A tyrosine on one of the target's helices offers a binder both an aromatic face to lean on and a hydroxyl to hydrogen-bond with. Nearby lie a hydrophobic patch and a loop bearing a histidine and an aspartate. This site belongs to the ribosome hibernation promoting factor of Gammaproteobacteria, and the binder set against it was an 86-residue miniprotein.

Target sequence: MQLALSGHHVDITDSLREYTTTKFNKIKRHFDKVIDVHVILSVEKLEQKAEATIQLNGTRIFAEDTQENMYAAIDTLVDKLDRQVVKHKEKTSSHR

Starting binder: EKVEILARFTKRGLSVYVKEKDEDNALLINIEGDFSEEERREVRRRIRRRARSLGEDELEAFLDRLDARMKRPSPDFGEMVLRVRQ

The predicted pose of the binder on its target:
Amino acid sequence: MQLALSGHHVDITDSLREYTTTKFNKIKRHFDKVIDVHVILSVEKLEQKAEATIQLNGTRIFAEDTQENMYAAIDTLVDKLDRQVVKHKEKTSSHR
Amino acid sequence: EKVEILARFTKRGLSVYVKEKDEDNALLINIEGDFSEEERREVRRRIRRRARSLGEDELEAFLDRLDARMKRPSPDFGEMVLRVRQ
């Protein structure tokens, strides 16, 4: 799994990078077919947004979330992506 | 605006946003939970470094109020703002 993390209009600190990486590793057992992950963190005043695109073989999954705290935005983003990855895996595994 | 500093206290902790007119990127500080003495010193240091263009009196007054609010024993949710125009 390749993880690219960038900031739009905000500096990415070491602690923020570590938190983001750790949260995405938490769900890596659902990402075993993941090629690339791109995460973008951005701010507008105190609106703190996290968004990510996950490239799977043959498809792409996207989610985003905005909070008053970037750690909260990342938490919710990861939860949304995890649900989408699980749903995708169920479709491909069930031969529906 | 020449400099804008926003600080917000929520259940999760403190978020601080510092933007100078001529900088592309904002400084974002998030502190979760209780505010240790070390964390309070670091917040003050980081804000001072980013907002050096402010007059020292205005910035230090704001930082003193921020520190006092961080030291309160009970949560005092809300927002503090410093905006300085040219």

All structures and binding effects described here were inferred by computation, and none was observed experimentally.

The starting binder laid its sheet across the target from Lys45 and Leu46 to that tyrosine, Tyr71. A script chose the substitutions, applying each set to the parent, the best design up to that point. Below, substitutions are always in the binder, and three-letter names belong to the target unless marked as the binder's.

The first design changed leucine 6, which packed against Lys45 and Leu46, to methionine, and alanine 26, whose backbone paired with His9 and Asp11, to valine. It ranked lower than the parent. Both new residues kept those contacts, and the valine added Val10. However, the binder's Glu4 and Tyr17 lost packing on Lys45 and Leu46 respectively, and its Arg83 came close to Lys45. Looser packing and repulsion between positive charges may have outweighed the addition.

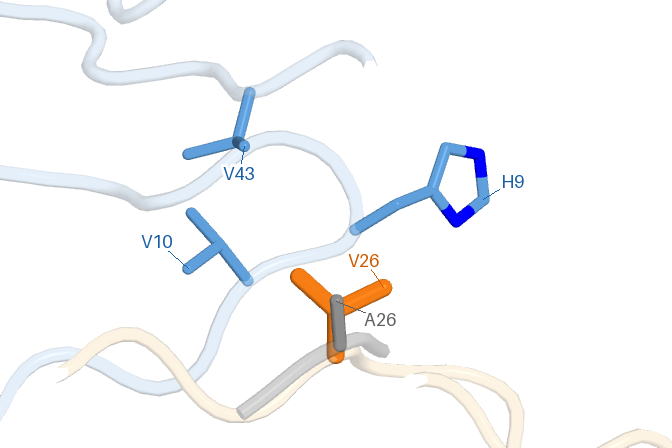
Alanine 26 to valine beside His9, Val10 and Val43, with the old side chain gray, the new one orange and target residues blue. Only one of the repeated predictions is pictured each time, with dashes for its possible hydrogen bonds; only those that persist from model to model count as bonds in the text.

The next design took valine 16, which grazed Leu46, to alanine, and glutamate 32, which rested on Tyr71, to tyrosine. The predicted loss was large, and the binder had no reliable placement. A second aromatic ring may have crowded Tyr71, or the smaller alanine may have weakened the binder's own sheet.

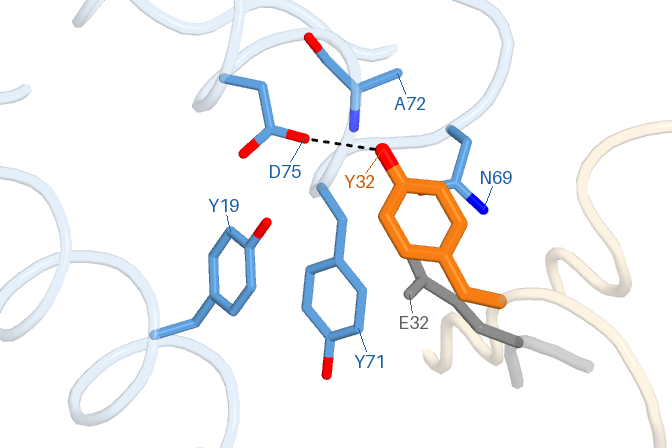
Glutamate 32 to tyrosine, near Tyr19, Tyr71 and Asp75.

Alanine 26 to asparagine was then combined with asparagine 30 to glutamine and glutamate 79 to aspartate. The alanine paired with the His9 loop, the glutamate only brushed Leu46, and the asparagine hydrogen-bonded to Gln48 and Asn69 while packing on Tyr71. This design ranked far lower, with an uncertain pose. Glutamine's extra carbon could have carried the amide past its partners, though the other substitutions may share the blame.

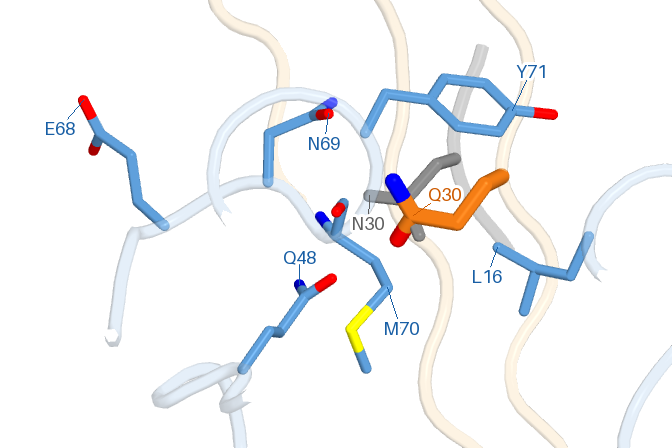
Asparagine 30 to glutamine among Gln48, Asn69, Met70 and Tyr71.

Another design changed arginine 12 to isoleucine, serine 15 to asparagine and alanine 26 to histidine. The arginine lay along Asn69, Tyr71 and Ala72 and formed a salt bridge with Asp75. The serine hydrogen-bonded to Gln48 and the Glu68 backbone, and the alanine paired with the loop. The modelled interaction got much weaker, and no dependable pose emerged. Isoleucine has neither the reach nor the charge to engage Asp75, which is one plausible cause.

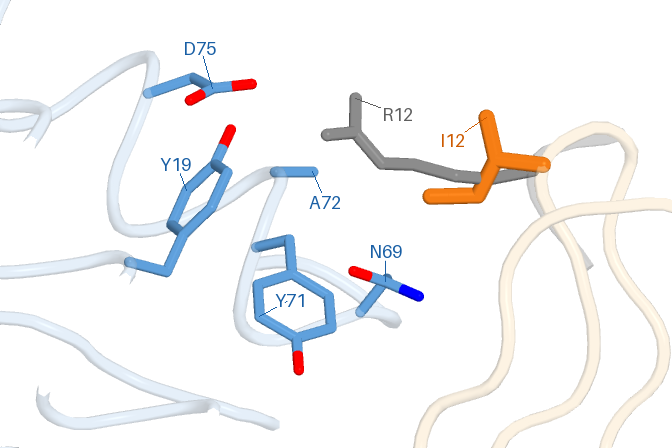
Arginine 12 to isoleucine near Tyr71, Ala72 and Asp75, with the variant laid onto the parent's pose.

Arginine 12 to alanine came with leucine 28 to glutamine and glutamate 79 to histidine. Besides the arginine's salt bridge and the glutamate's light touch on Leu46, this involved the leucine's packing against Val10, Val43, Gln48 and Met70. A large predicted loss followed, without a trustworthy pose. Removing a charge pair while pushing an amide into a mostly hydrophobic patch probably cost contacts in both places.

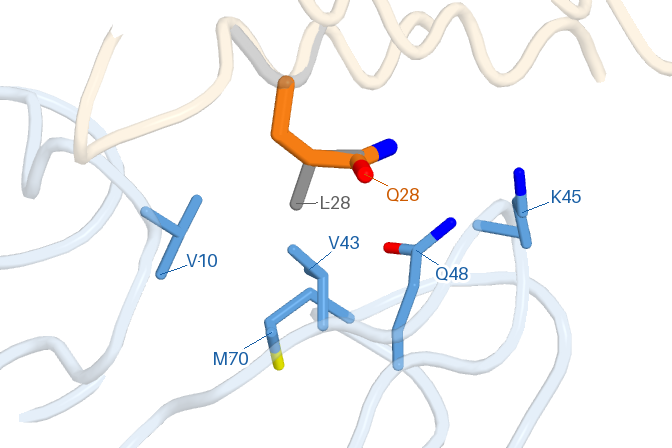
Leucine 28 to glutamine by Val10, Val43, Gln48 and Met70, with the variant laid onto the parent's pose.

Next, glutamate 32, the neighbor of Tyr71, went to proline, and glycine 33, a loop residue with no steady target contact, went to phenylalanine. The design ranked higher and became the parent. Neither new residue held a steady contact. The binder's Asn25 gained packing on Asp11, but hydrogen bonds to Gln48, Asp11 and Asn69 were lost elsewhere. The contacts do not explain the gain, although replacing a flexible glycine and adding a proline may have stiffened the end of the strand.

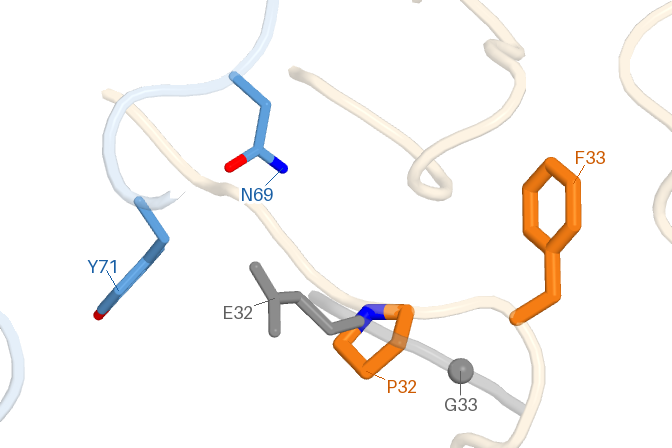
Glutamate 32 to proline and glycine 33 to phenylalanine, with Asn69 and Tyr71.

On this parent, threonine 10 went to aspartate, asparagine 25 to glutamine and leucine 27 to histidine. The threonine had packed on Glu68. The asparagine had lain against His9, Val10 and Asp11, hydrogen-bonding to the last, while the leucine had no stable partner. The result was a predicted gain, and all three were carried forward.

The binder shifted on the target. The new histidine packed along His9, Val10 and Asp11, hydrogen-bonding to the Asp11 side chain and the backbones of His9 and Asp11. The aspartate bonded to Asn69, and the glutamine reached His9, Glu44 and the Val43 backbone. The binder's Glu4 and Leu6 let go of Lys45, while its Tyr17 gained a bond to the Leu46 backbone. A ring that can both pack and hydrogen-bond seems well suited to this polar loop, but its share of the gain was not isolated.

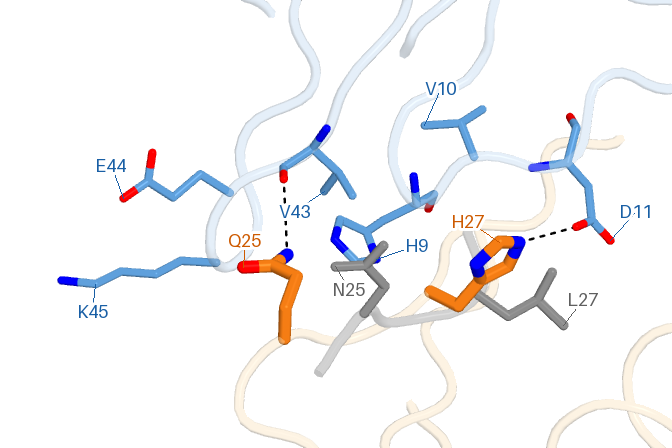
Asparagine 25 to glutamine and leucine 27 to histidine near His9, Val10, Asp11 and Glu44, with the old binder laid onto the new pose.

The following design changed arginine 8 to tyrosine, proline 32 to valine and glutamate 39 to threonine. In the shifted pose, the arginine packed on Glu68 and bonded to its backbone, the proline sat against Ser15 and Tyr71, and the glutamate hydrogen-bonded to Ser15. Predicted binding fell sharply. The valine packed on Tyr71 and bonded to it through its own backbone, but the tyrosine hardly reached Glu68 and the threonine lost Ser15. Giving up those long polar side chains likely cost more than the valine supplied.

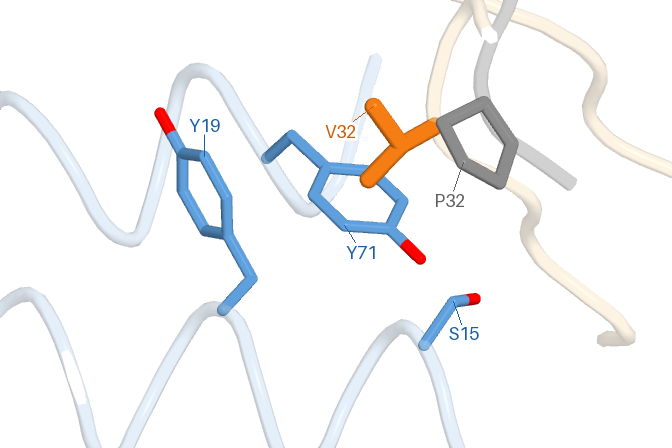
Proline 32 to valine beside Ser15, Tyr19 and Tyr71.

Glutamine 25 to glutamate, leucine 28 to methionine and arginine 50 to valine were tried together. The glutamine touched His9, Val43 and Glu44, and the arginine formed a salt bridge with Asp11. The leucine packed on Val10, Val43 and Gln48, its backbone now paired with His9 and Asp11. The design ranked far below the parent and had no settled pose. Adding a negative charge near Glu44 and removing a positive one near Asp11 probably hurt, so methionine's own effect is unclear.

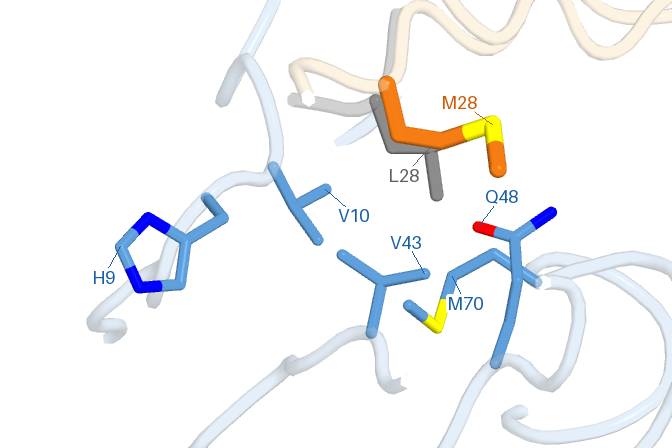
Leucine 28 to methionine among Val10, Val43, Gln48 and Met70.

Then came alanine 26 to proline, isoleucine 31 to valine and lysine 71 to arginine. The alanine by now only skimmed His9 and Val43, and the other two had no lasting target contact. The modelled interaction got stronger, making this the new parent. The proline lay lightly against His9, Val43 and Lys45, while the valine and arginine still made no steady contact. The binder's Leu6 lost its packing on Leu46, and its Gln25 lost the bond to Val43. These contacts leave the gain unexplained, though proline may have steadied the loop leading into the binder's His27 and Leu28.

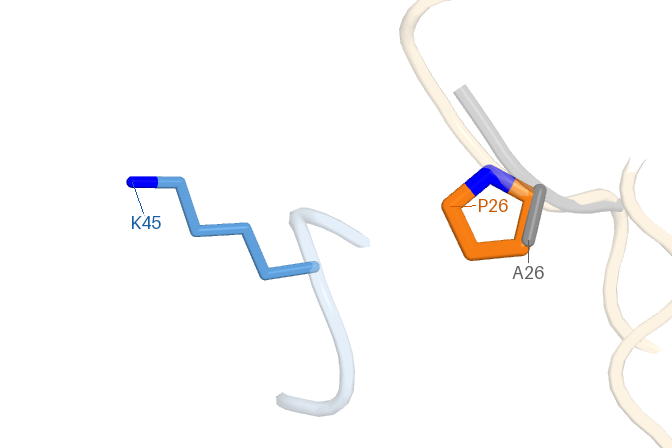
Alanine 26 to proline near Lys45.

Arginine 8 to tyrosine returned, with tyrosine 17 to tryptophan and histidine 27 to valine. The arginine bonded to the Glu68 backbone, and the histidine gripped the His9 loop. The original tyrosine packed on Val43, Leu46 and Gln48 and hydrogen-bonded to Gln48 and the Leu46 backbone. The predicted loss was large. Tryptophan still packed on Val43 and Leu46, and valine on His9 and Val10, but the hydrogen bonds from all three positions vanished. Packing alone apparently could not replace them, even with new contacts from the binder's Asp10 and Asn30.

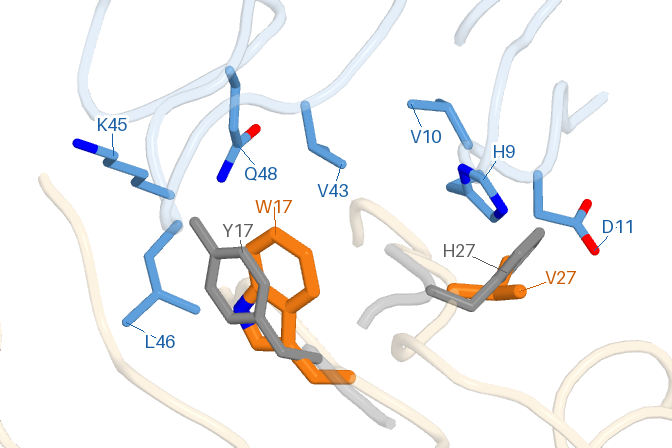
Tyrosine 17 to tryptophan and histidine 27 to valine, with His9, Val10, Asp11, Val43, Leu46 and Gln48.

A related design changed tyrosine 17 to leucine and histidine 27 to glutamine, at the same hydrogen-bonding positions, and arginine 46 to lysine. That arginine packed on Asp11 and Thr13 and formed a salt bridge with Asp11. The design ranked much lower, and its placement was unreliable. Leucine lacks the hydroxyl and glutamine lacks the ring, which suggests these positions need shape and polarity together. Lysine kept the charge but may have fitted less well.

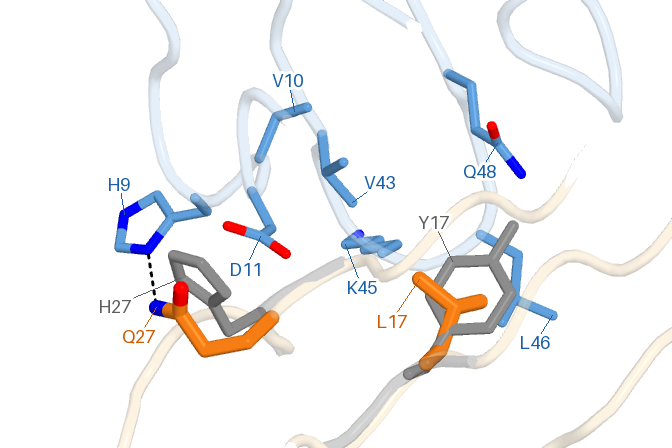
Tyrosine 17 to leucine and histidine 27 to glutamine, near His9, Asp11, Val43, Leu46 and Gln48.

Leucine 28, on the Val10 and Val43 patch, was next changed to asparagine, and proline 32, against Ser15 and Tyr71, to phenylalanine. The modelled interaction weakened greatly, leaving no convincing pose. Asparagine is close to leucine in size but is a poor partner for valines, and the phenylalanine may have been too bulky beside Tyr71.

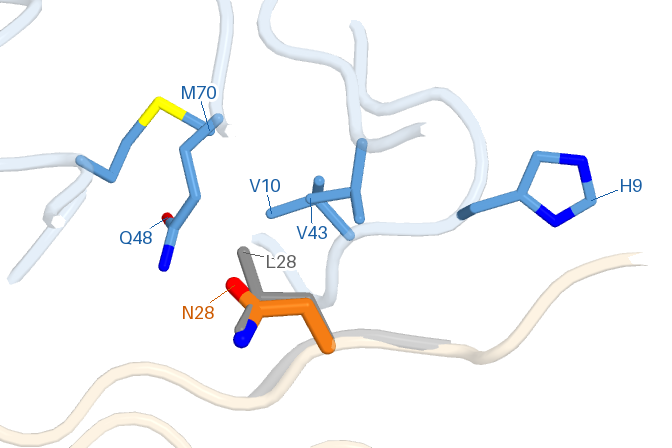
Leucine 28 to asparagine beside Val10, Val43, Gln48 and Met70.

Leucine 6 to glutamate was joined by arginine 8 to glutamine and glutamate 39 to aspartate. The old residues respectively grazed Leu46, bonded to the Glu68 backbone and bonded to Ser15. This brought a steep predicted loss. The aspartate kept Ser15, but positions 6 and 8 held no steady contact. The binder's Tyr17 lost Val43, its His27 lost the bond to the His9 backbone, and its Glu42 approached Asp14. A more negative binder may sit poorly against this acidic surface.

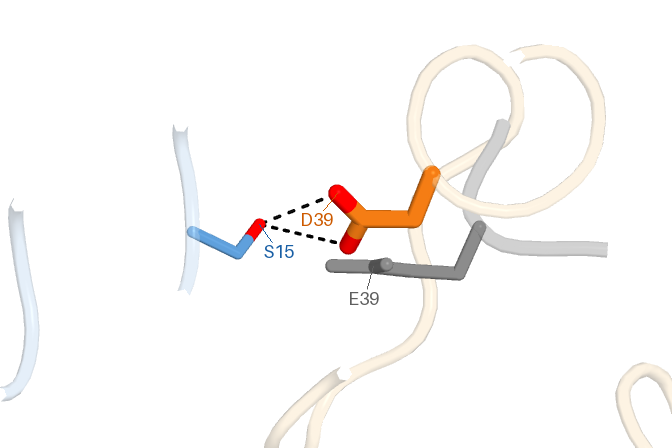
Glutamate 39 to aspartate next to Ser15.

Another pairing was proline 26 to valine and asparagine 30 to leucine. Both old residues touched the target only lightly, the proline at His9, Val43 and Lys45, and the asparagine around Leu16, Gln48, Met70 and Tyr71. The design ranked far lower. The leucine packed on Leu16, Met70 and Tyr71, and the valine stayed peripheral. The binder's Gln25 regained its bond to Val43, but its His27 lost the one to the Asp11 backbone. The contacts hardly account for so large a drop, though either substitution could have disturbed the strand's alignment.

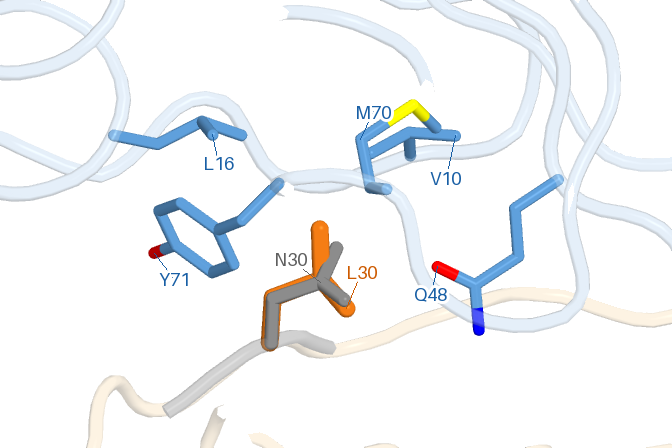
Asparagine 30 to leucine among Leu16, Gln48, Met70 and Tyr71.

Aspartate 10 to asparagine, arginine 12 to tyrosine and leucine 28 to histidine followed. The aspartate was by now only just touching Glu68 and Asn69, while the arginine still bridged to Asp75 and the leucine covered the valine patch. Predicted binding was far weaker, and the pose could not be trusted. Tyrosine cannot form the salt bridge, and histidine's polar ring probably suited the valines poorly.

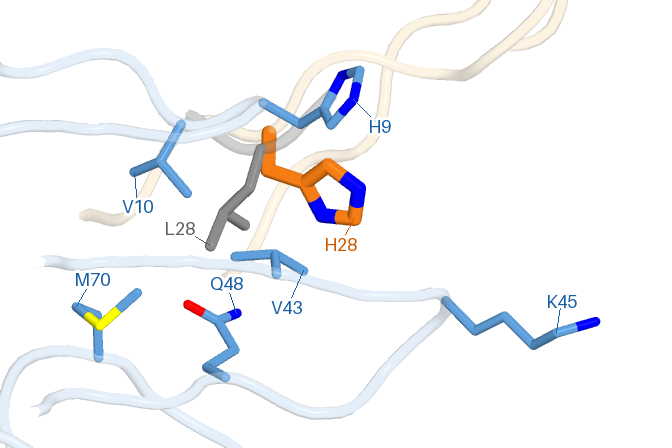
Leucine 28 to histidine near His9, Val10, Val43 and Gln48.

A further design changed proline 26 to glycine, leucine 28 to lysine and glutamate 39 to leucine. These had provided a light touch near His9, the packing on Val10 and Val43, and a hydrogen bond to Ser15. It fell far down the ranking, with no well-defined pose. A looser loop, a charge on a hydrophobic patch and a missing hydrogen-bond acceptor could each have contributed.

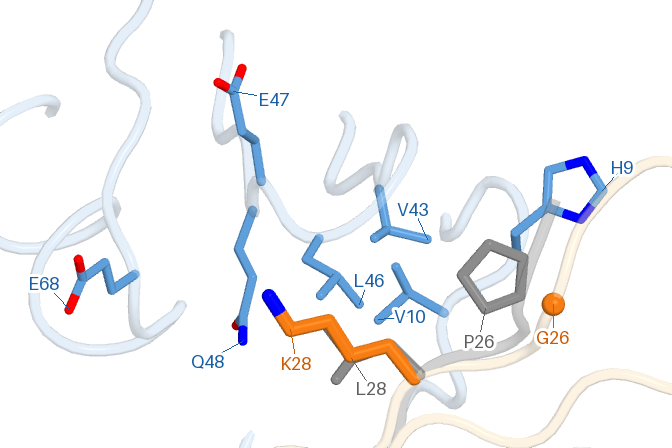
Leucine 28 to lysine and proline 26 to glycine near His9, Val10, Val43 and Gln48, with the variant laid onto the parent's pose.

Arginine 12 to asparagine was combined with leucine 28 to serine and asparagine 30 to arginine. The first two old residues held Asp75 and the valine patch, and the third lay loosely near Met70 and Tyr71. The predicted loss was again large, with no credible placement. The short replacements likely left both contact sites unfilled, and arginine may have been too large for position 30.

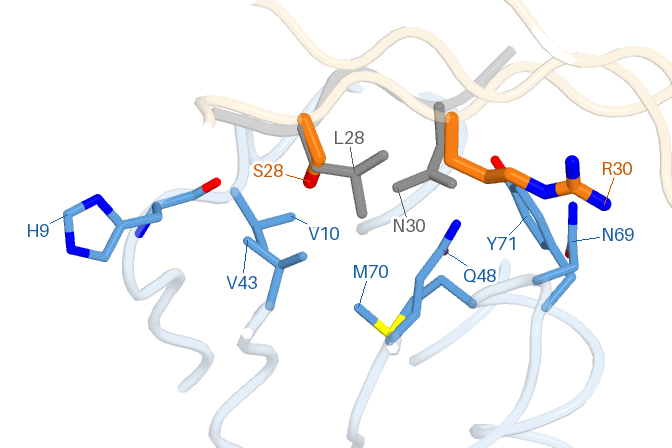
Leucine 28 to serine and asparagine 30 to arginine, with Val10, Val43, Gln48, Met70 and Tyr71.

The best design overall was the parent formed when alanine 26 went to proline, isoleucine 31 to valine and lysine 71 to arginine. It also carried the binder's Asp10, Gln25, His27, Pro32 and Phe33 from earlier parents. It ranked far higher than the start, and its interface was predicted with confidence.

Final binder: EKVEILARFDKRGLSVYVKEKDEDQPHLINVPFDFSEEERREVRRRIRRRARSLGEDELEAFLDRLDARMRRPSPDFGEMVLRVRQ

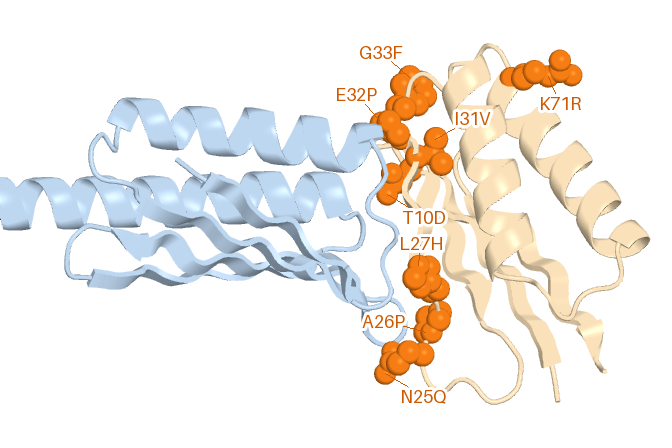
The whole final complex, with the target pale blue, the binder pale orange and side chains that differ from the start as orange spheres.

Substitutions always came in groups, so the lessons for individual positions are inferences. The predictions favor a binder strand paired with the backbone of the target's His9 and Asp11, with histidine at 27 to pack and hydrogen-bond along that loop and leucine at 28 to cover Val10 and Val43. They favor tyrosine at 17, with its ring on Val43 and Leu46 and hydrogen bonds to Gln48 and the Leu46 backbone. Arginines suit the acidic surroundings: at 12 for Asp75 and the side of Tyr71, at 46 and 50 for Asp11, and at 8 for the Glu68 backbone. At the edges, the favored design has serine at 15 for Gln48, glutamate at 39 for Ser15, and prolines at 26 and 32, the latter resting on Tyr71.

The predictions argue against polar or charged residues at 28, trading away the arginines, stripping hydrogen-bonding groups from 17 and 27, and adding bulk at 30 or an aromatic ring at 32. Every design that replaced the binder's Arg12 or Leu28 lost its reliable pose, so those are the first residues to preserve.